# An antibody Fv against a RelE/ParE family toxin

The binder covered a mostly helical surface of a Bacteroidota RelE/ParE family toxin, part of a type II toxin-antitoxin system. On this surface, glutamates and aspartates lay among aliphatic side chains, beside a tryptophan from a strand.

Target sequence: MRVNWSKAALSQLEKALDFISGQGFIDYAIEVEDGIVSRIENLPENYNIYPIDKYKNGNDGSFRAFEFNEYRVSYRIKKSEIKILRIRHTSRKPLNY

Starting Fv: VH: QVQLVQSGAEVKKPGSSVKVSCKASGGTFRKYEYSWVRQAPGQGLEWMGGIILRFGVENYAQKFQGRVTITADESTSTAYMELSSLRSEDTAVYYCARMSPVRLESDFWGQGTLVTVSS VL: DIQMTQSPSSLSASVGDRVTITCRASQSVSYRLNWYQQKPGKAPKLLIYAASRLSSGVPSRFSGSGSGTDFTLTISSLQPEDFATYYCQQDRLLSWTFGQGTKVEIK

Structure prediction before any mutation:
């Protein structure tokens, strides 16, 4: 099972890290990146450990999310892949999708 | 300790292809970005493209789109760069480099591979 | 693609001189700007990352500044071992661009 990132998720991760390090917190930016990416890397082996994404309309159970250091990562479990859909700061108003 | 060991120098004819290898030792191979950068004699550094295994992505500089293919073999901890339809202006030293995708770490570079394209 | 333009293309300076190299991006790269040193026959070596942070083992006479589109590498007191070519590089996820380089020659 492969992990595939949407362009939106990659852009959102980059923007999050730009914001953190632009505030002068480069060590924290590294921590956030490593924590998010390592959890995503473990999804092929542990894709069911995180809850169903409550912001996904019509969720058939395949859309899940986890939170790390104030970032919410949304992903979808498909037969042969795990797709990373979005990465958003938890202080932003939630968006259904 | 991280080391990047590249394949040896090659002499190629115009119109052929070359595939350069970059074997990584130390660390977790799939964790990092592996980029390819070339340098023609007397010229500057030119990024060709890269691959991040843990993101499942690869990307190429626009100049090389359609001619370059970057791959990796996790079982051998080896990255590859293949350049097709070689021309004399492709004569260069080809470097592989390992960097963090959002990097705030030290860089590591291979020793370089001279590819000479001549008839 | 983001284009990176260095200035000057080359310079000659004496030991002890303050040397300044500039790099301009065609669009903002925020702090994602690195500086490399390359000596003849060798692979490039990272000097500065995140616009202003000194890489491990790099002498304190090297410094970087700037954000957005305009960046500067400064060598406060040029040493004989600083004879090299210097490159700026914008640093995005799988979207890199090098400047054309600045050759520093010591008289």
């Amino acid at each position: 099972m492969r992990v595939n990132w949407s362009k939106a998720a990659l852009s959102q991760l980059e923007k999050a890290l730009d914001f953190i390090s632009g505030q002068g917190f480069i060590d924290y930016a590294i921590e956030v990146e490593d924590g998010i990416v390592s959890r995503i890397e473990n999804l092929p082996e542990n894709y069911n450990i995180y809850p169903i994404d409550k912001y996904k309309n019509g969720n058939d159970g395949s859309f899940r999310a986890f939170e790390f250091n104030e970032y919410r990562v949304s992903y979808r479990i498909k037969k042969s892949e795990i797709k990373i859909l979005r990465i958003r700061h938890t202080s932003r108003k939630p968006l259904n999708y | 300790q991280v080391q990047l060991v590249q394949s040896g120098a090659e002499v190629k004819k115009p119109g052929s292809s070359v595939k350069v290898s970059c074997k990584a030792s130390g660390g977790t191979f799939r964790k990092y970005e592996y980029s390819w950068v070339r340098q023609a004699p007397g010229q500057g550094l030119e990024w060709m493209g890269g691959i991040i295994l843990r993101f499942g992505v690869e990307n190429y500089a626009q100049k090389f789109q359609g001619r370059v293919t970057i791959t990796a073999d996790e079982s051998t901890s080896t990255a590859y760069m293949e350049l097709s339809s070689l021309r004399s202006e492709d004569t260069a030293v080809y470097y592989c480099a390992r960097m963090s995708p959002v990097r705030l770490e030290s860089d590591f570079w291979g020793q370089g591979t001279l590819v000479t394209v001549s008839s | 693609d983001i284009q990176m333009t260095q200035s000057p293309s080359s310079l000659s300076a004496s030991v002890g001189d303050r040397v300044t190299i500039t790099c301009r991006a065609s669009q903002s790269v925020s702090y994602r700007l690195n500086w490399y040193q390359q000596k003849p026959g060798k692979a490039p070596k990272l000097l500065i990352y995140a616009a202003s942070r000194l890489s491990s083992g790099v002498p304190s006479r090297f410094s970087g500044s700037g954000s957005g589109t305009d960046f500067t590498l400064t060598i406060s007191s040029l040493q004989p071992e600083d004879f090299a070519t210097y490159y700026c590089q914008q640093d995005r996820l799988l979207s890199w661009t090098f400047g054309q380089g600045t050759k520093v020659e010591i008289k």

Every structure and binding outcome here was computed, and none was measured. Binder residues carry H: for the heavy chain or L: for the light chain, and unprefixed residues belong to the target. Numbering runs sequentially along each chain and follows no antibody scheme.

In the starting model, H:Arg30 and H:Arg54 formed salt bridges with Glu41, L:Arg32 with Asp18, and L:Arg92 with Glu14. H:Phe55 rested on Trp5, Leu10 and Val37. Each design was made from the best one so far, the incumbent, and compared with it.

## CDR-H2 and the CDR3 loops

Design 1 carried H:R54W in CDR-H2. By the model's reckoning, it was a weaker binder than the incumbent. The arginine had lain against Val37 and paired with Glu41, while the variant could not be placed reliably. Tryptophan offers a broad nonpolar face but no charge, so the missing salt bridge was a plausible cause.

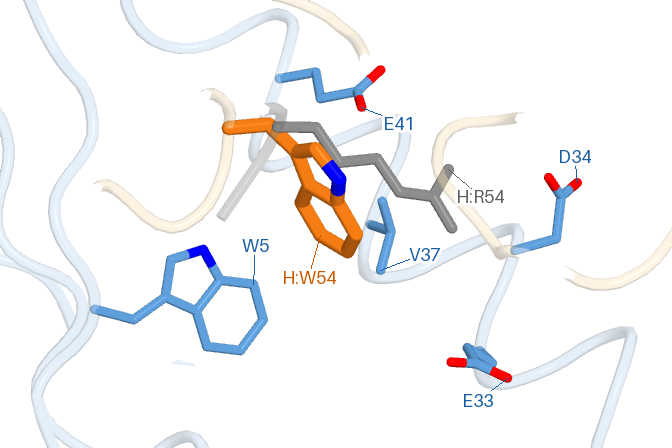
H:R54W, with the old side chain in gray, the new one in orange, and target residues Trp5, Glu33, Asp34, Val37 and Glu41 in blue. Here and below, any dashes link polar atoms that lie close in one sampled model; some don't hold up in repeat predictions, and the text doesn't count them.

Design 2 combined H:V57L/H:P101S, and the model output showed essentially unaltered binding. In CDR-H2, leucine settled against Leu10, which the shorter valine had only grazed. In CDR-H3, proline had brushed Glu33, and serine brushed both Glu33 and Glu41. L:Ser30 also gained a hydrogen bond to Ser21, but these additions brought no clear benefit and the swaps were not kept.

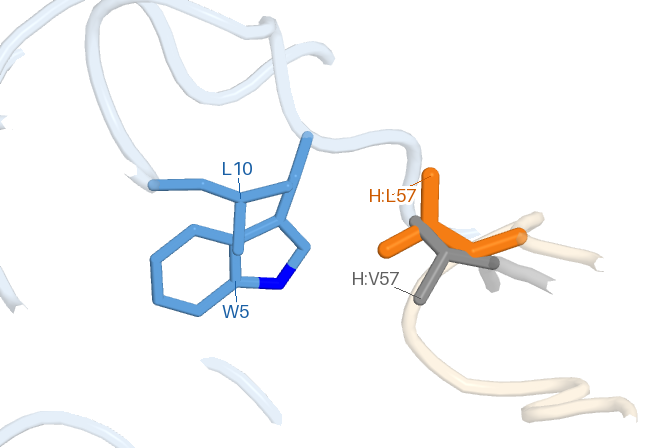
H:V57L beside Trp5 and Leu10.

Following H:R54H/H:S100Q/H:V102E, design 3 was predicted to bind more weakly. It gave no dependable pose. Mostly neutral histidine replaced the arginine paired with Glu41, and in CDR-H3 a glutamate replaced the valine lying against Glu33. H:Ser100 had made no lasting contact. A less positive binder probably suited this acidic patch poorly, although no one swap could be blamed.

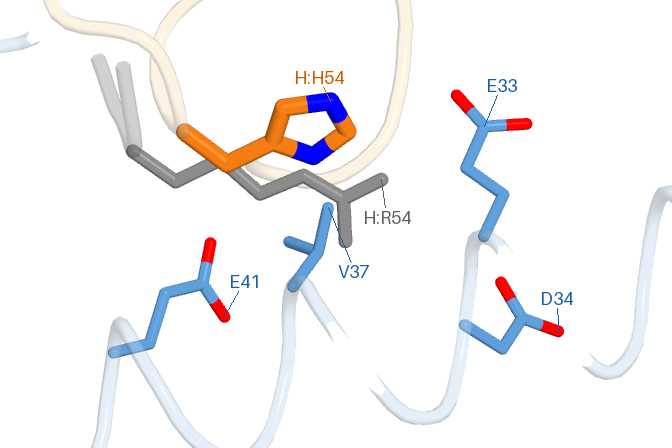
H:R54H with Glu33, Asp34, Val37 and Glu41.

Design 4, H:P101E/H:L104V/L:R92Y, was reckoned by the model a weaker binder than the incumbent. H:Pro101 had sat at the edge of Glu33, H:Leu104 had no regular partner, and L:Arg92 in CDR-L3 had paired with Glu14. The new contacts were uncertain. Adding an acid near one glutamate and removing a base from another could each have contributed.

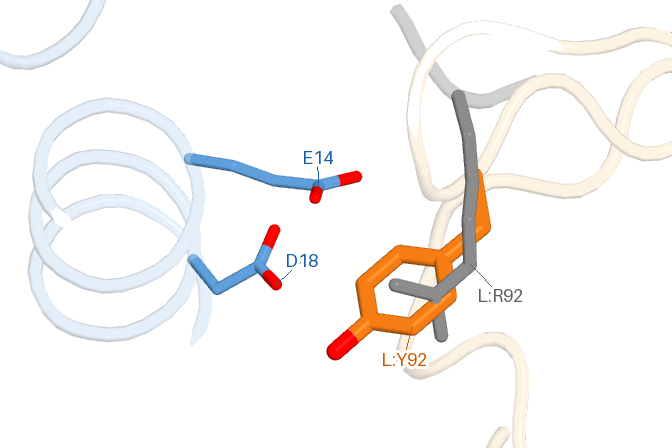
L:R92Y laid onto the incumbent's pose, near Glu14 and Asp18.

For design 5, H:L104M, the model returned about the same binding. Neither leucine nor methionine at this CDR-H3 position held a steady contact with the target, which fitted the result. Leucine stayed.

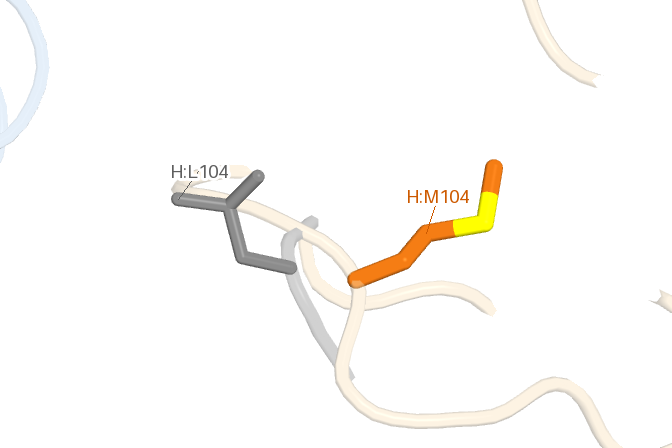
H:L104M, with the old binder laid onto the new pose and no target residue near enough to draw.

After H:F55S in CDR-H2, design 6 was expected to bind about as strongly as before. The ring's contacts with Trp5, Leu10 and Val37 disappeared, and the binder shifted. Serine lay against Val3, their backbones sharing a hydrogen bond, while H:Val102 reached Asp34. This arrangement may have compensated for the missing ring, but it did not displace the incumbent.

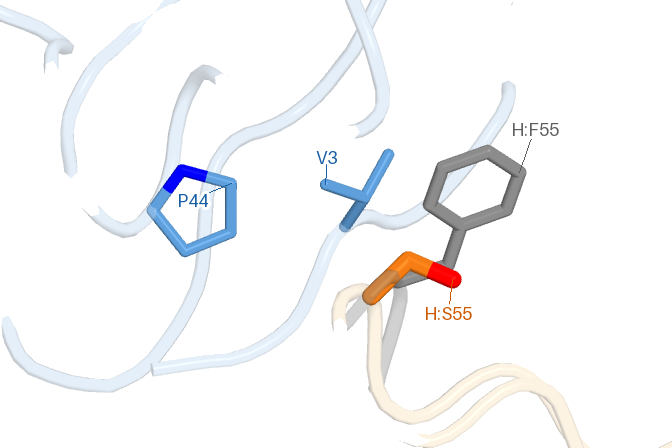
H:F55S near Val3 and Pro44, with the old binder laid onto the new pose.

## Around Asp18, Glu14 and Trp5

Design 7 made the CDR-L1 swap L:R32Y, which the model judged to give a weaker binder. Arginine had formed a salt bridge with Asp18, and no trustworthy pose emerged without it. Tyrosine can donate a hydrogen bond but cannot balance a carboxylate's charge, suggesting that charge mattered here.

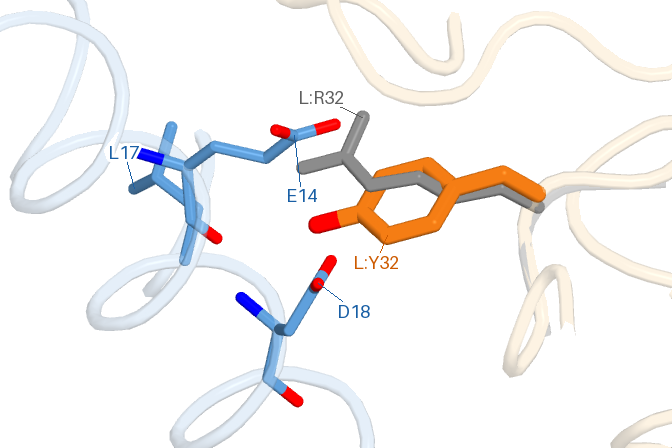
L:R32Y laid onto the incumbent's pose, with Glu14, Leu17 and Asp18.

The model output for design 8, H:F55E, was impaired binding. The phenylalanine had covered Trp5, Leu10 and Val37, and the variant's placement was unresolved. Since serine had been tolerated, losing the ring was not a sufficient explanation. More likely, a carboxylate was costly on a nonpolar patch with acidic neighbors.

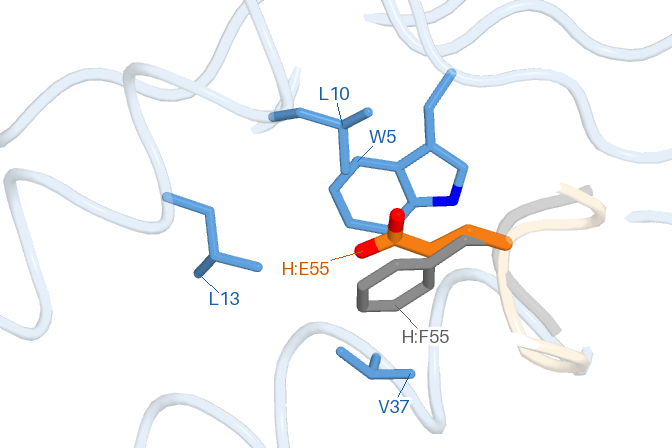
H:F55E laid onto the incumbent's pose, among Trp5, Leu10, Leu13 and Val37.

With H:G56S/L:R92H/L:L93P, design 9 was predicted to bind more weakly. H:Gly56 had skimmed Val3 and Asn4, while L:Arg92 and L:Leu93 had held Glu14 through charge and packing. No firm pose was found. Disturbing both Glu14 partners, one with a backbone-restricting proline, was a possible cause, but the swaps were not separated.

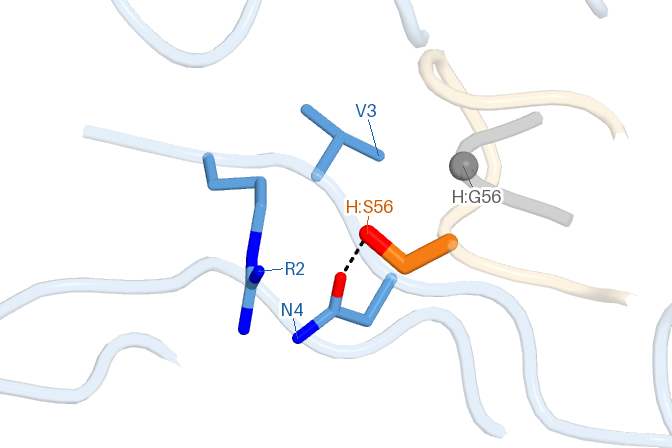
H:G56S beside Arg2, Val3 and Asn4.

Design 10 carried L:L93V in CDR-L3. By the model's reckoning it was a stronger binder, and it became the incumbent. Leucine had rested on Glu14, whereas valine touched both Leu10 and Glu14 and hydrogen-bonded to Glu14 through its backbone. The shorter, beta-branched side chain may have let the loop sit closer.

Elsewhere, L:Arg32 came against Glu14 as L:Arg92 lost its salt bridge there. H:Arg54 gained a salt bridge with Asp34 and gave up its packing against Glu41.

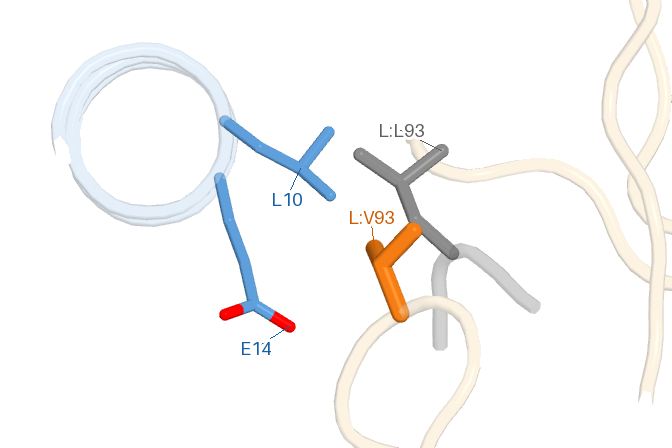
L:L93V with Leu10 and Glu14.

## The helical face and its acidic rim

For design 11, H:V102E/L:Y31V/L:R92Q, the model reported roughly unaltered binding. H:Val102 had lain on Leu17 and Ala29, and glutamate instead pressed against the like-charged Glu33. L:Val31 lost the tyrosine's hydrogen bonds to Asp18 and Ser21, while L:Gln92 met Glu14 more fully than arginine had.

The pose moved, adding a backbone hydrogen bond between H:Phe55 and Trp5, packing of H:Val57 on Leu10, and a hydrogen bond from H:Asn59 to Lys7. H:Arg54 parted from Asp34, and H:Phe55 from Leu13. Gains and losses appeared to cancel, and the incumbent stood.

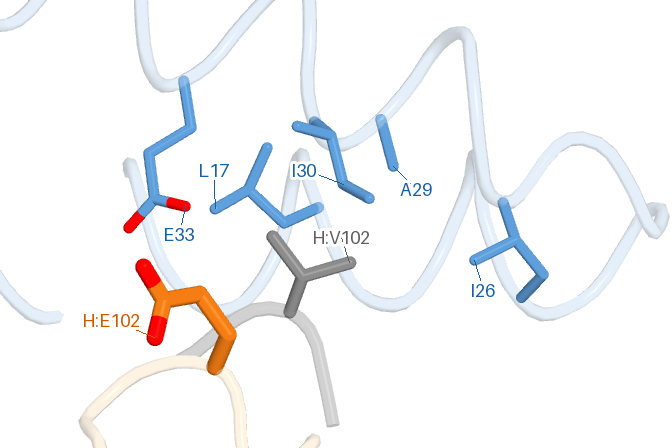
H:V102E among Leu17, Ile26, Ala29, Ile30 and Glu33.

Following H:R30K/L:R92H, design 12 was predicted to bind far more weakly. H:Arg30 in CDR-H1 had paired with Glu41, whereas L:Arg92 now only grazed Glu14. The variant had no reliable pose. Lysine keeps the charge but lacks arginine's reach and forked hydrogen bonding, which may have mattered. The contacts did not explain so large a drop, however, and histidine could have shared the blame.

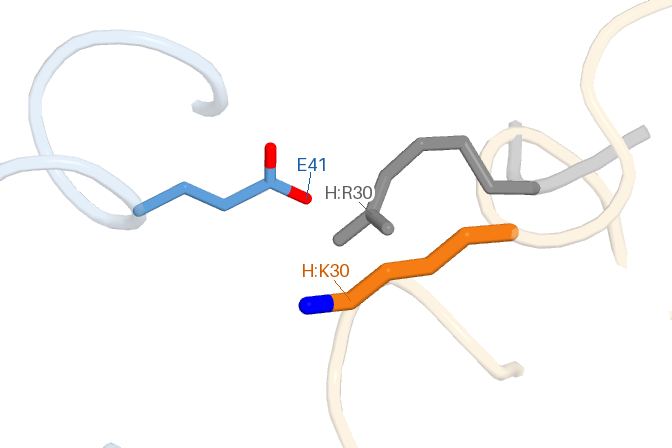
H:R30K beside Glu41.

Design 13, H:F55Y/H:P101F/H:S106F, was modelled as about as good a binder as the incumbent. H:Tyr55 kept the ring contacts with Trp5, Leu10, Leu13 and Val37, gaining a hydrogen bond to Glu33 but losing a backbone one to Trp5. H:Phe101 extended proline's contact with Glu33 to Leu13, Glu14 and Leu17. Neither residue at H:106 engaged the target steadily.

In the shifted pose, H:Arg54 paired with Glu33 and L:Arg92 with Asp18. Glu14, however, lost its packing and salt bridge with L:Arg32 and its hydrogen bond with L:Val93. The design was set aside.

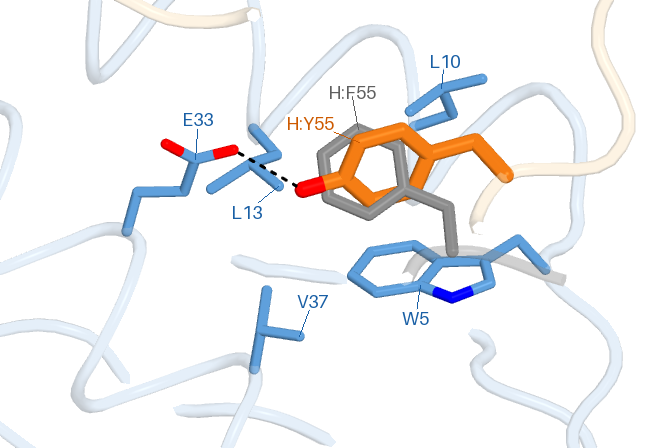
H:F55Y with Trp5, Leu10, Leu13, Glu33 and Val37.

Design 14 took H:P101F alone, and the model output was greatly improved binding. Where proline had rested only on Glu33, phenylalanine spanned Leu10, Leu13, Glu14, Leu17 and Glu33. H:Arg54 exchanged its salt bridge with Glu41 for one with Glu33. Covering the leucines with a large nonpolar ring probably drove the gain, which one or both companion swaps had apparently masked in design 13. This became the incumbent.

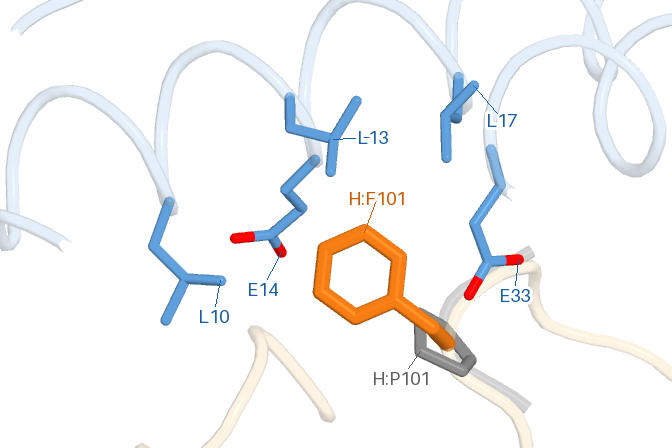
H:P101F among Leu10, Leu13, Glu14, Leu17 and Glu33.

## CDR-L3 and the surrounding loops

After L:W96S in CDR-L3, design 15 was expected to bind more weakly. Neither side chain made a persistent target contact, so the contacts did not explain the result. Tryptophan here often packs between the variable domains, and it may have supported the binding loops.

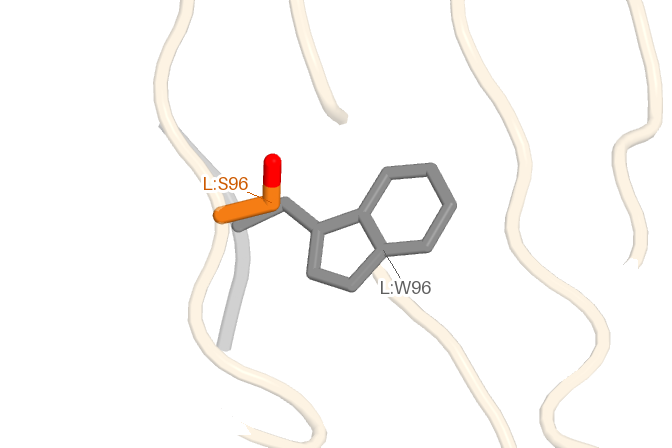
L:W96S, with no target residue near enough to draw.

Design 16, H:N59G/L:V93G, was by the model's estimate a far weaker binder. H:Asn59 in CDR-H2 had just reached Lys7, while L:Val93 had held Glu14 by packing and a backbone hydrogen bond. The variant's position could not be established. Glycines remove side chains and add flexibility, so either loop, or both, may have loosened.

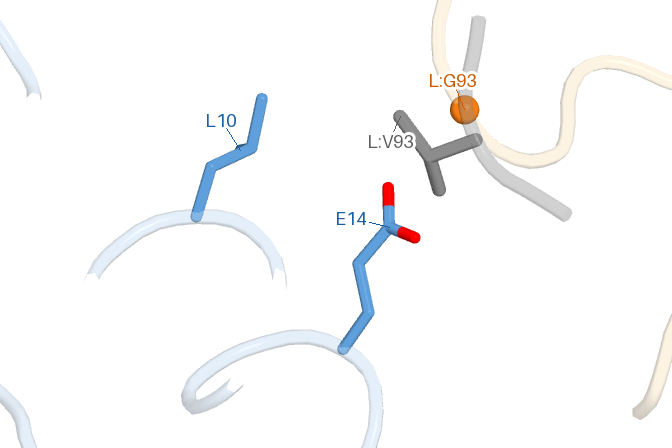
L:V93G near Leu10 and Glu14.

For design 17, H:F55Y/H:S100R, the model indicated improved binding, and both swaps were carried forward. Tyrosine preserved the packing on Trp5, Leu10, Leu13 and Val37 and added a hydrogen bond to Glu33. In CDR-H3, arginine lightly touched Ile30, where serine had lacked a partner. The hydroxyl, the extra positive charge near an acidic surface, or both could have helped.

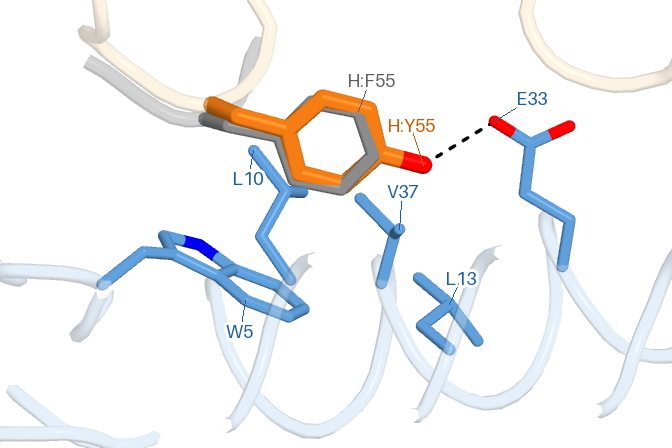
H:F55Y amid Trp5, Leu10, Leu13, Glu33 and Val37.

Following L:Y31K/L:R53K/L:R92S, design 18 was predicted to bind more strongly and became the incumbent. Positions L:31 in CDR-L1 and L:53 in CDR-L2 had no stable contact before or after, and serine at L:92 grazed Glu14 as arginine had. L:Arg32 lost its packing on Asp18 but kept the salt bridge. These contacts did not account for the gain, and no single swap could be credited.

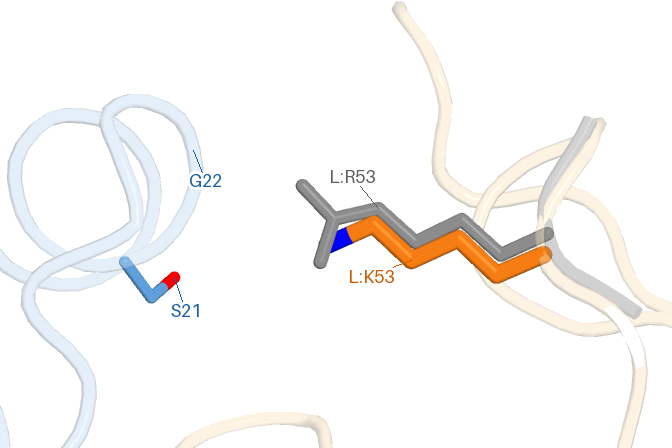
L:R53K near Ser21 and Gly22.

## The whole interface

Design 18 was the best overall, with a confidently modelled interface and far better predicted binding than the start. It carried H:F55Y/H:S100R/H:P101F and L:Y31K/L:R53K/L:R92S/L:L93V.

Final Fv: VH: QVQLVQSGAEVKKPGSSVKVSCKASGGTFRKYEYSWVRQAPGQGLEWMGGIILRYGVENYAQKFQGRVTITADESTSTAYMELSSLRSEDTAVYYCARMRFVRLESDFWGQGTLVTVSS VL: DIQMTQSPSSLSASVGDRVTITCRASQSVSKRLNWYQQKPGKAPKLLIYAASKLSSGVPSRFSGSGSGTDFTLTISSLQPEDFATYYCQQDSVLSWTFGQGTKVEIK

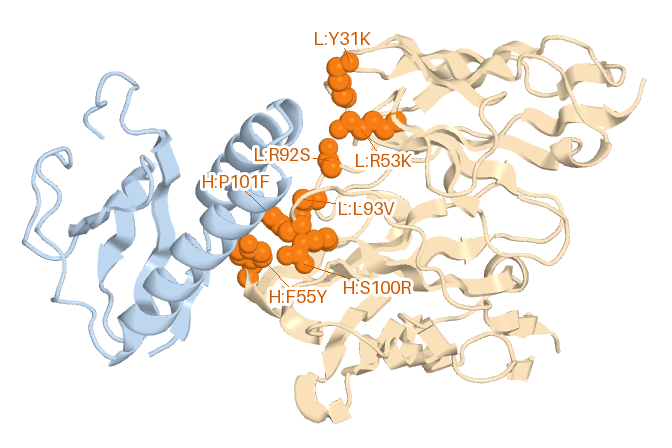
The final complex, with the target in pale blue, the binder in pale orange, and side chains that differ from the start as orange spheres.

The predictions favored aromatic rings over the target's nonpolar center. The clearest case was phenylalanine at H:101, across Leu10, Leu13 and Leu17. Phenylalanine or tyrosine at H:55 covered Trp5 and Val37, though serine was tolerated in a shifted pose. Aliphatic H:Val102 and H:Leu104 extended the cover to Ala29, Ile30 and Ile26.

Around that center, they favored arginines facing the acids: H:Arg30 at Glu41, H:Arg54 at Glu33 and Asp34, and L:Arg32 at Glu14 and Asp18. Arginine was dispensable at L:92 in the final setting. Compact valine suited L:93, and tryptophan was worth keeping at L:96 even without a steady target contact.

The swaps to avoid, on these predictions, were aromatic replacements for H:Arg54 or L:Arg32, an acid at H:55, and serine at L:96. Glycine or proline at L:93, histidine at L:92, lysine at H:30 and glutamate at H:101 were also suspect, although each was seen only alongside other swaps.